# Editing a minibinder against an EIIB protein

The target is the EIIB component of a phosphotransferase system from Actinomycetes.

Target sequence: MSAKAESLIAAIGGRSNIGNVEACITRLRIEVSDPTKVDEEALREAGAFGVVLQGPVVQVVVGPEADALSAAMSKLLA

Starting binder sequence: SSVSVDKAAALILMMAEQPEPELSDEIILDIIKDMLKRIDDPDAKEKIRKLIEKLKEELKKNPDSELIKKMIEVLEEYIKNN

Here is the predicted structure of the unmutated complex.
């Protein structure tokens, strides 16, 4: 869980690029400062099933672990 | 990177039961199509046939769901072409 959360944070451009992380059903909703720093291939390597960029928000579909991953990411970002 | 068929099936069923509120049907279906391209599992067709059966049961509970109908169509095309 923590290793996967660390990989996701790195793929999104690191702690400095992340404003907020929320989970909804099967996806992570992540607010980013600079969307161009999001590495979609790295997200897929970290276990993402799908990646959708919507302006300052990146939606990362991770499946049934979304709540646990969001909690782990939030803990690392605190 | 390859996709676990078991995990993809669980995800697809979850999305059918609880549609993602900020993702359009088109986006959801595109994600499914992309996952299917990345499957590397000799049992994929058998597992996807079982998923289709589960989606048909979900459709009986929710017969107006265009998303579930289109999910079934995408998965049946995978079976046909692979």
């Amino acid at each position: 869980m923590s290793a996967k959360a660390e990989s996701l944070i790195a793929a999104i451009g690191g702690r400095s690029n992340i404003g907020n992380v929320e989970a909804c059903i099967t996806r992570l909703r992540i607010e980013v400062s600079d969307p161009t720093k999001v590495d979609e291939e790295a997200l897929r390597e970290a276990g993402a099933f799908g990646v959708v960029l919507q302006g300052p928000v990146v939606q990362v579909v991770v499946g049934p672990e979304a709540d646990a991953l969001s909690a782990a990411m939030s803990k690392l970002l605190a | 990177s390859s996709v676990s068929v078991d995990k993809a099936a669980a995800l697809i069923l979850m999305m059918a039961e609880q549609p993602e509120p900020e993702l359009s049907d088109e986006i959801i279906l595109d994600i499914i199509k992309d996952m299917l391209k990345r499957i590397d599992d000799p049992d994929a067709k058998e597992k996807i046939r079982k998923l289709i059966e589960k989606l048909k049961e979900e459709l009986k509970k929710n017969p107006d769901s265009e998303l579930i109908k289109k999910m079934i169509e995408v998965l049946e095309e995978y079976i046909k072409n692979n």

Every structure and outcome described here is a model's prediction, and none comes from a laboratory measurement.

## The second helix and the connecting loop

The first mutant carries I27L and R38I, both in the binder's second helix. Computed binding goes down sharply from that of the starting design, which remains the template, the best design so far. In the template, Ile27 rests on target Val52, and Arg38 hydrogen-bonds to the backbone of target Phe49. An isoleucine side chain cannot make that bond, but the mutant has no reliable predicted placement, so the cause stays open.

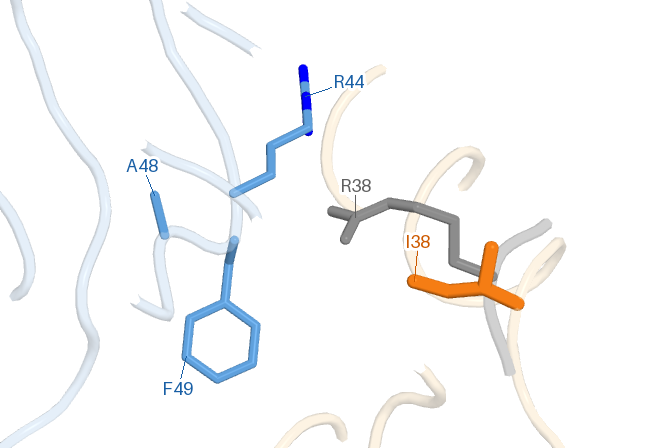
R38I near target Arg44, Ala48 and Phe49, with the old side chain gray, the new one orange and target residues blue. Only one of the repeated predictions is pictured each time, with dashes for its possible hydrogen bonds; the text counts only contacts that most of the models share.

Pairing K7F in the first helix with E22P in the loop between the helices also sends computed binding far down. The binder's Lys7 lies against target Phe49, while its Glu22 forms salt bridges with target Arg27 and Arg29 and a hydrogen bond with Gln59. Proline removes that charge and restricts the backbone. Either effect could matter, though the modelled complex is too uncertain to tell.

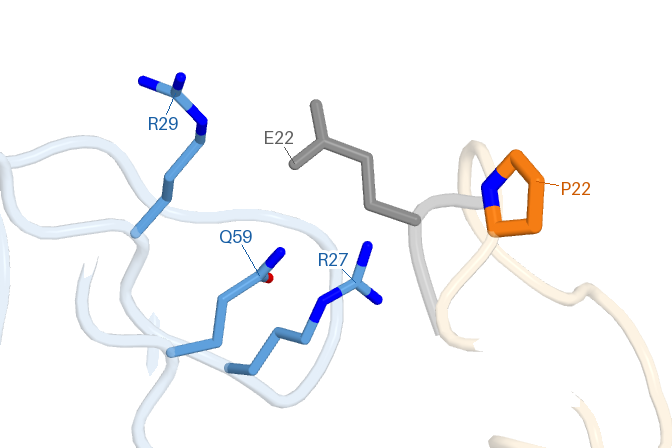
E22P beside target Arg27, Arg29 and Gln59.

With S1T and E22N, computed binding goes down. At the binder's N-terminus, Thr1 touches target Glu45 in place of serine's hydrogen bond to the Arg44 backbone. Asn22 only grazes target Arg27, Gln54 and Gln59, and the binder's neighboring Leu23 loses its packing. A shorter, neutral side chain probably serves this positive patch less well than glutamate.

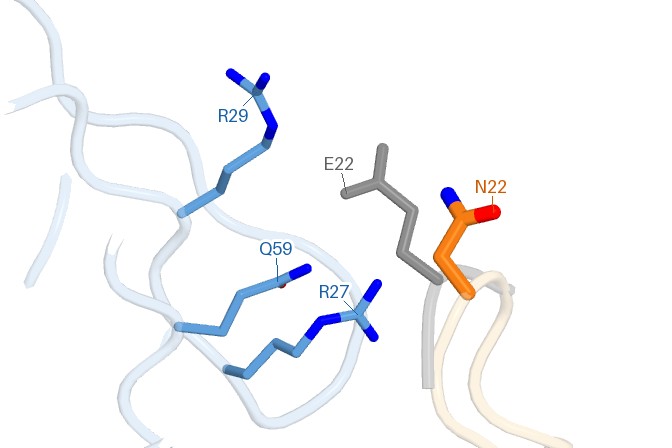
E22N with target Arg27, Arg29 and Gln59.

## The N-terminus, first helix and loop

S1H and A8Y together lower computed binding. His1 finds no stable partner, so the hydrogen bond to target Arg44 is lost. Tyr8, in the first helix, packs against target Phe49, which alanine hardly reached, but the binder's Val3 and Arg38 lose their hold on that residue. The new ring may gain its contact at its neighbors' expense.

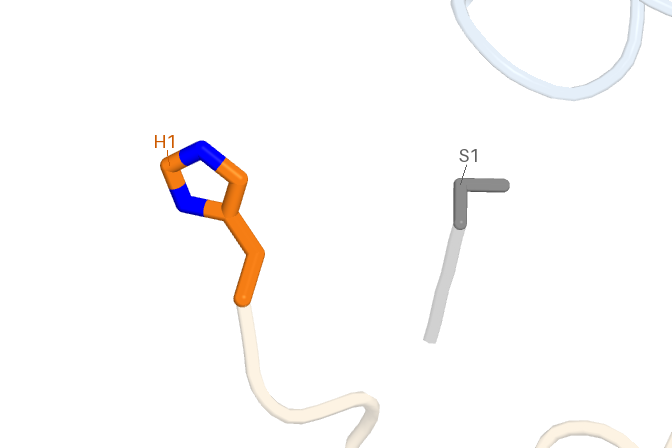
S1H, with the old binder laid onto the new pose and no target residue close enough to draw.

The next mutant combines the loop edits Q18E and E20V, and computed binding drops steeply. In the template, Gln18 and Glu20 both lie against target Ile25. Glu20 also hydrogen-bonds to the side chain and backbone of target Thr26 and pairs with Arg27. Valine's side chain can make none of these polar links, a plausible cost, although the prediction settles on no trustworthy arrangement.

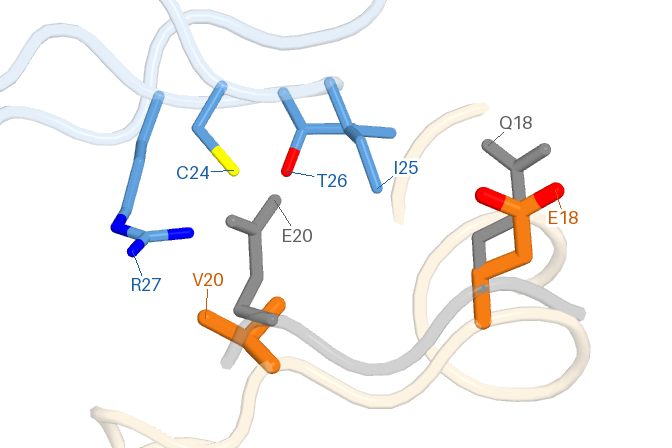
E20V and Q18E near target Cys24, Ile25, Thr26 and Arg27.

Under S2P and L11I, computed binding goes up, and this mutant becomes the template. Neither serine nor proline at binder position 2 holds a steady contact. Ile11 keeps leucine's packing on target Phe49 and Val61 but trades Thr26 for Gly63. The binder's Met15 now reaches Val61, and the backbones of its Pro21 and Glu22 hydrogen-bond to target Arg27 and Gln54, though Glu22 stops packing on Arg27. Isoleucine branches closer to the backbone than leucine and may seat the helix differently, while proline may stiffen the terminus.

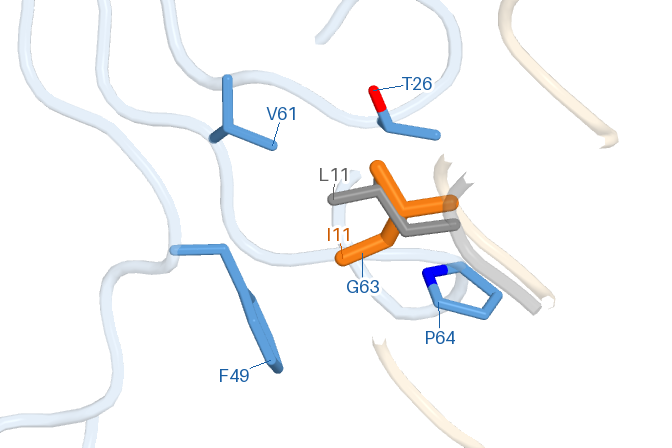
L11I among target Thr26, Phe49, Val61, Gly63 and Pro64.

## The two helices around target Phe49

I27F with R38L brings computed binding down a long way. Phe27 spreads over target Gly50, Val51 and Val52, where isoleucine touched only Val52. Leu38, however, has no lasting contact, whereas the template's arginine packs on target Arg44 and hydrogen-bonds to the Ala48 backbone. The binder's Ser1, Val3 and Ile11 also lose contacts. Broader packing at one site apparently does not offset loosening elsewhere.

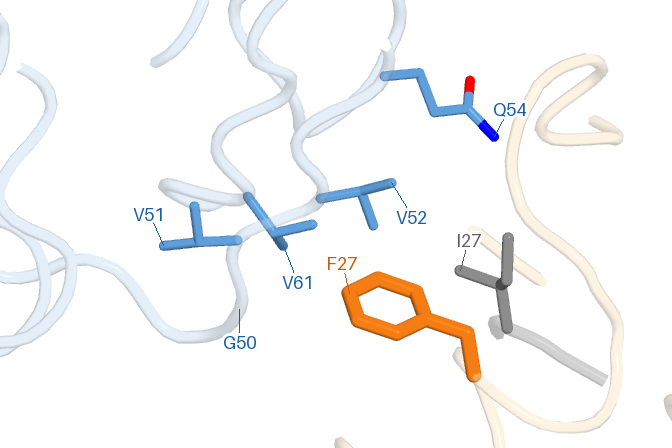
I27F beside target Gly50, Val51, Val52, Gln54 and Val61.

A mutant with K7Y and I31V likewise shows a large fall in computed binding. Tyr7 sits on target Phe49 as lysine did, and Val31, in the second helix, sits on target Gly50 as isoleucine did. The unchanged contacts do not explain the result.

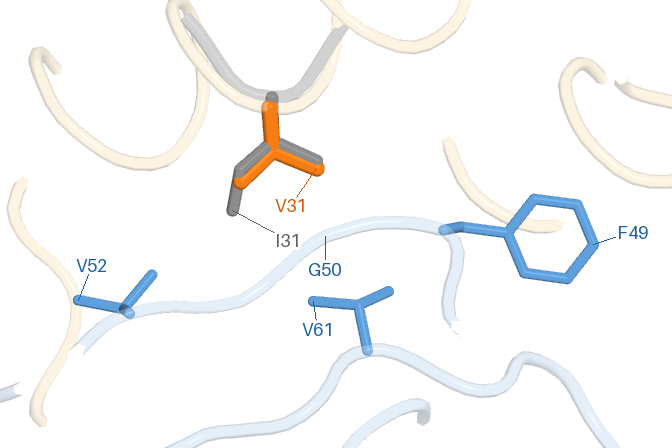
I31V near target Phe49, Gly50, Val52 and Val61.

Computed binding goes up with K7A and A10I, and both edits pass into the template. Ala7 still touches target Phe49, so that contact does not need lysine's length or charge. Ile10 packs against target Pro64, which alanine only brushed. Covering the nonpolar proline ring is a likely source of the gain, but the two edits are not tested separately.

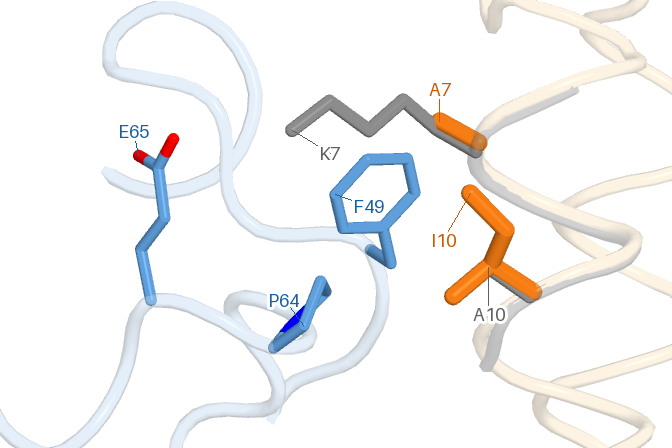
K7A and A10I with target Phe49, Pro64 and Glu65.

When I11A accompanies R38K, computed binding goes down heavily. Isoleucine packed on target Phe49, Val61 and Gly63, but Ala11 only skims Thr26 and Gly63, and the binder's Ala7 and Met15 lose packing too. Lys38 keeps a positive charge near target Arg44 without arginine's packing or its hydrogen bond to Ala48. The pair probably leaves a hydrophobic gap while retaining an electrostatic repulsion.

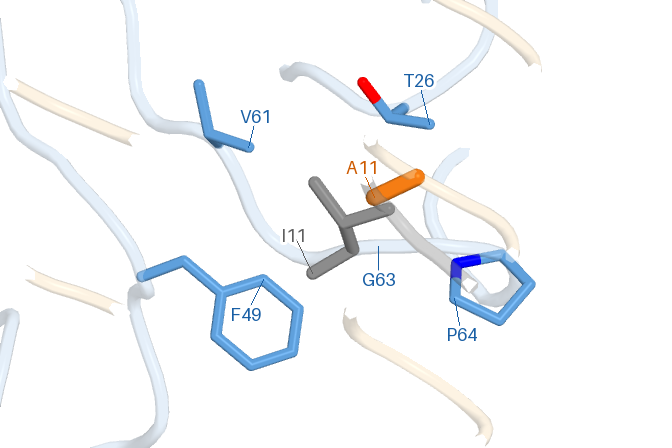
I11A among target Thr26, Phe49, Val61, Gly63 and Pro64.

E17K in the first helix and M35F in the second raise computed binding, giving a new template. Binder position 17 has no persistent target contact with either charge. Phe35 takes over methionine's packing on target Phe49, offering one aromatic ring to another. The N-terminus also shifts: Ser1 exchanges its earlier contacts for backbone-to-backbone hydrogen bonds with target Glu45 and Gly47, and Val3 reaches Gly47, while Ala7 leaves Phe49. The ring pairing is a plausible contributor, though a longer-range effect of the charge reversal cannot be excluded.

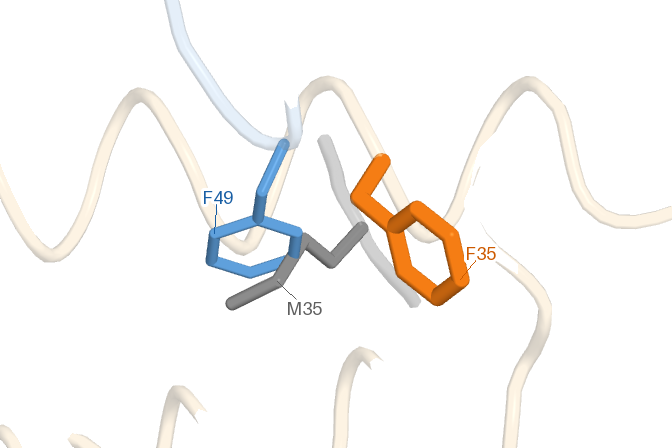
M35F beside target Phe49.

The mutant bearing S1G and F35E sees computed binding fall substantially. Gly1 keeps the backbone bond to target Glu45 but not the one to Gly47, and the binder's Val3 slips off target Ala48. Glu35 still touches target Phe49, but now sets a charge against a nonpolar ring. That mismatch and a more flexible terminus could both contribute.

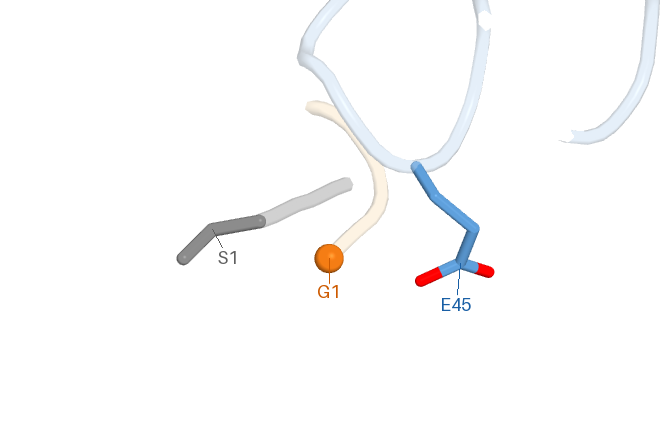
S1G next to target Glu45.

After M14F and D34W, computed binding is much lower. Phe14, in the first helix, keeps methionine's contact with target Thr26 but exchanges Pro64 for Ile25. Trp34, in the second, packs on target Arg44 where aspartate made a salt bridge. The binder's Met15 moves from target Val61 to Phe49, and the backbone bonds from its Pro21 and Glu22 disappear. The added bulk may disturb the fit as far away as the loop.

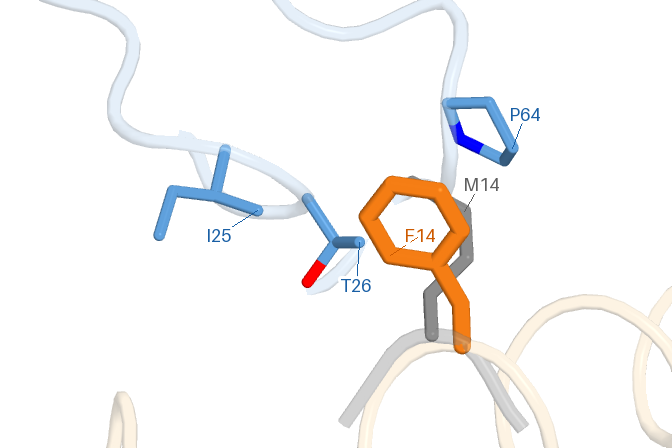
M14F near target Ile25, Thr26 and Pro64.

## Binder position 11, the N-terminus and the loop

A8S with I11L pushes computed binding far down. Ser8 touches target Phe49 as alanine did. Leu11 keeps isoleucine's contacts with Phe49 and Gly63 and adds Thr26. Yet the binder's Ile10 comes off target Pro64, and its Val3 comes off Gly47 and Ala48, suggesting that the first helix sits differently.

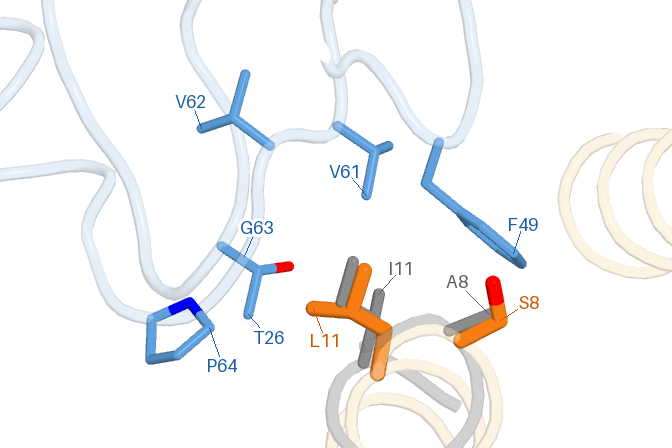
I11L and A8S with target Thr26, Phe49, Val61, Gly63 and Pro64.

Combining I11L with S1N also cuts computed binding sharply. Asn1 preserves serine's backbone bonds to target Glu45 and Gly47. Leu11 again reaches target Thr26, and Ile10 again loses Pro64. The binder's Met15 leaves target Val61 for Phe49, and its Glu22 loses the backbone bond to Gln54. The shared pattern suggests that isoleucine's shape suits position 11 better, although leucine is never restored alone.

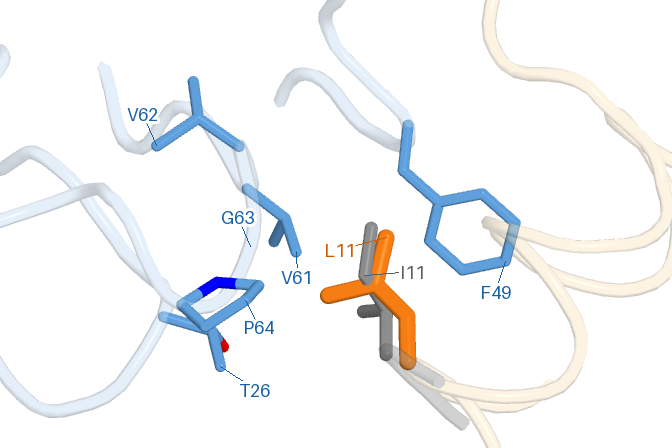
I11L among target Thr26, Phe49, Val61, Gly63 and Pro64.

For P2W and E20L, computed binding goes down. Trp2 keeps proline's contact with target Glu45 and adds Arg44. Leu20 packs on target Ile25 and Arg27 but gives up glutamate's hydrogen bonds to Thr26 and its salt bridge with Arg27. The binder's Met15, Pro21 and Leu23 lose contacts as well. As with valine here, nonpolar bulk seems a poor substitute for the carboxylate.

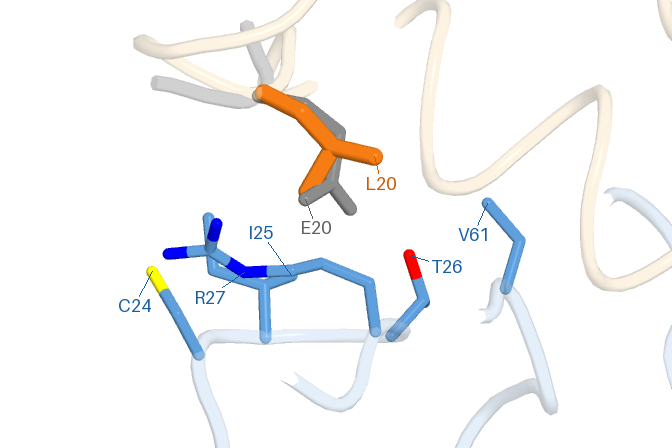
E20L beside target Cys24, Ile25, Thr26 and Arg27.

S1H together with I11R produces a large decline in computed binding. His1 scarcely meets target Glu45, and serine's backbone bonds are gone. Arg11 still packs on target Phe49 and Gly63 and adds a hydrogen bond to the Val62 backbone, but it brings a positive charge close to target Lys4. The binder's Val3 loses target Ala48, and its Ile32 loses Phe49. The new bond may not repay the cost of placing a charge in this largely nonpolar site.

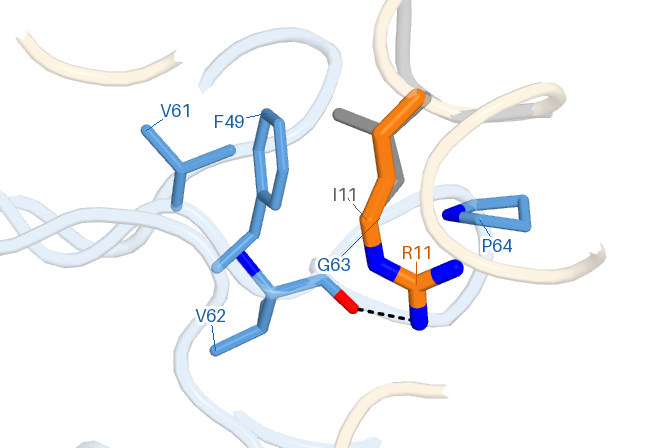
I11R near target Phe49, Val61, Val62, Gly63 and Pro64.

With P2Q alongside I11R, computed binding goes down, though less steeply. Arg11 makes the same contacts, including the close approach to target Lys4. Gln2 grazes target Arg44 instead of packing on Glu45, and the binder's Ser1 keeps a hydrogen bond to Glu45 but loses its backbone-to-backbone pairing. Since both mutants carry Arg11, the gap between them suggests that S1H is the costlier companion edit.

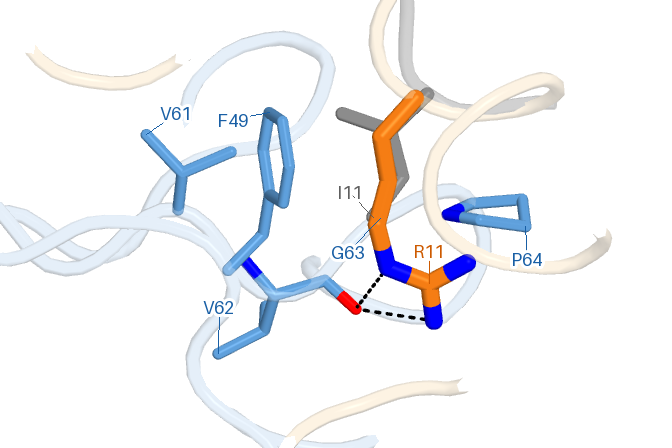
I11R with target Phe49, Val61, Val62, Gly63 and Pro64.

## What the target favors

The best design overall is the template carrying S2P, K7A, A10I, L11I, E17K and M35F. Its interface is confidently predicted, and its computed binding is far above that of the start.

Final binder sequence: SPVSVDAAAIIILMMAKQPEPELSDEIILDIIKDFLKRIDDPDAKEKIRKLIEKLKEELKKNPDSELIKKMIEVLEEYIKNN

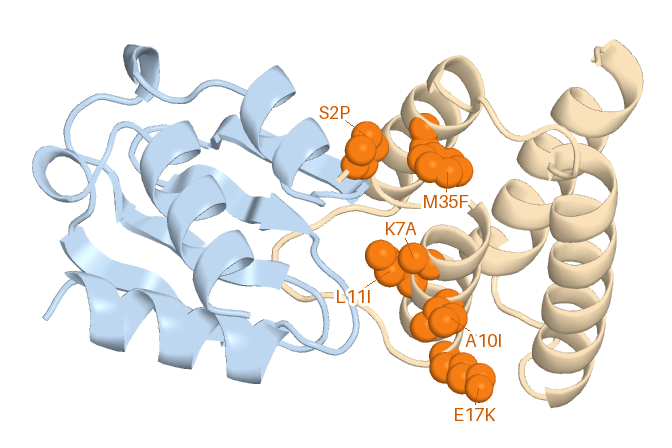
The whole final complex, with the target pale blue, the binder pale orange and side chains that differ from the start as orange spheres.

Because the edits come in pairs, preferences at single positions are inferences. The predictions favor a nonpolar cluster around target Phe49, built from the binder's Val3, Ala8, Ile11, Ile12, Ile31, Ile32 and Phe35. Position 11 looks best as isoleucine, ahead of leucine, alanine or arginine, and position 35 as phenylalanine, with a charge there best avoided. Nearby, the binder's Ile10 and Met14 cover target Pro64, its Met15 meets Val61, and its Ile27 meets Val52.

Around this cluster, the predictions favor charged and polar partners. Glutamates at binder positions 20 and 22 serve target Thr26, Arg27, Arg29 and Gln59, and Asp34 pairs with target Arg44. The binder's Arg38 is worth keeping despite its nearness to Arg44: it forms a salt bridge with target Glu41 in the final model, and every mutant replacing it fares far worse. At the N-terminus, Ser1 followed by Pro2 supports backbone pairing with target Glu45 and Gly47.

The predictions disfavor trading these charges for hydrophobic side chains, or adding large rings that gain local contact while established contacts elsewhere come apart.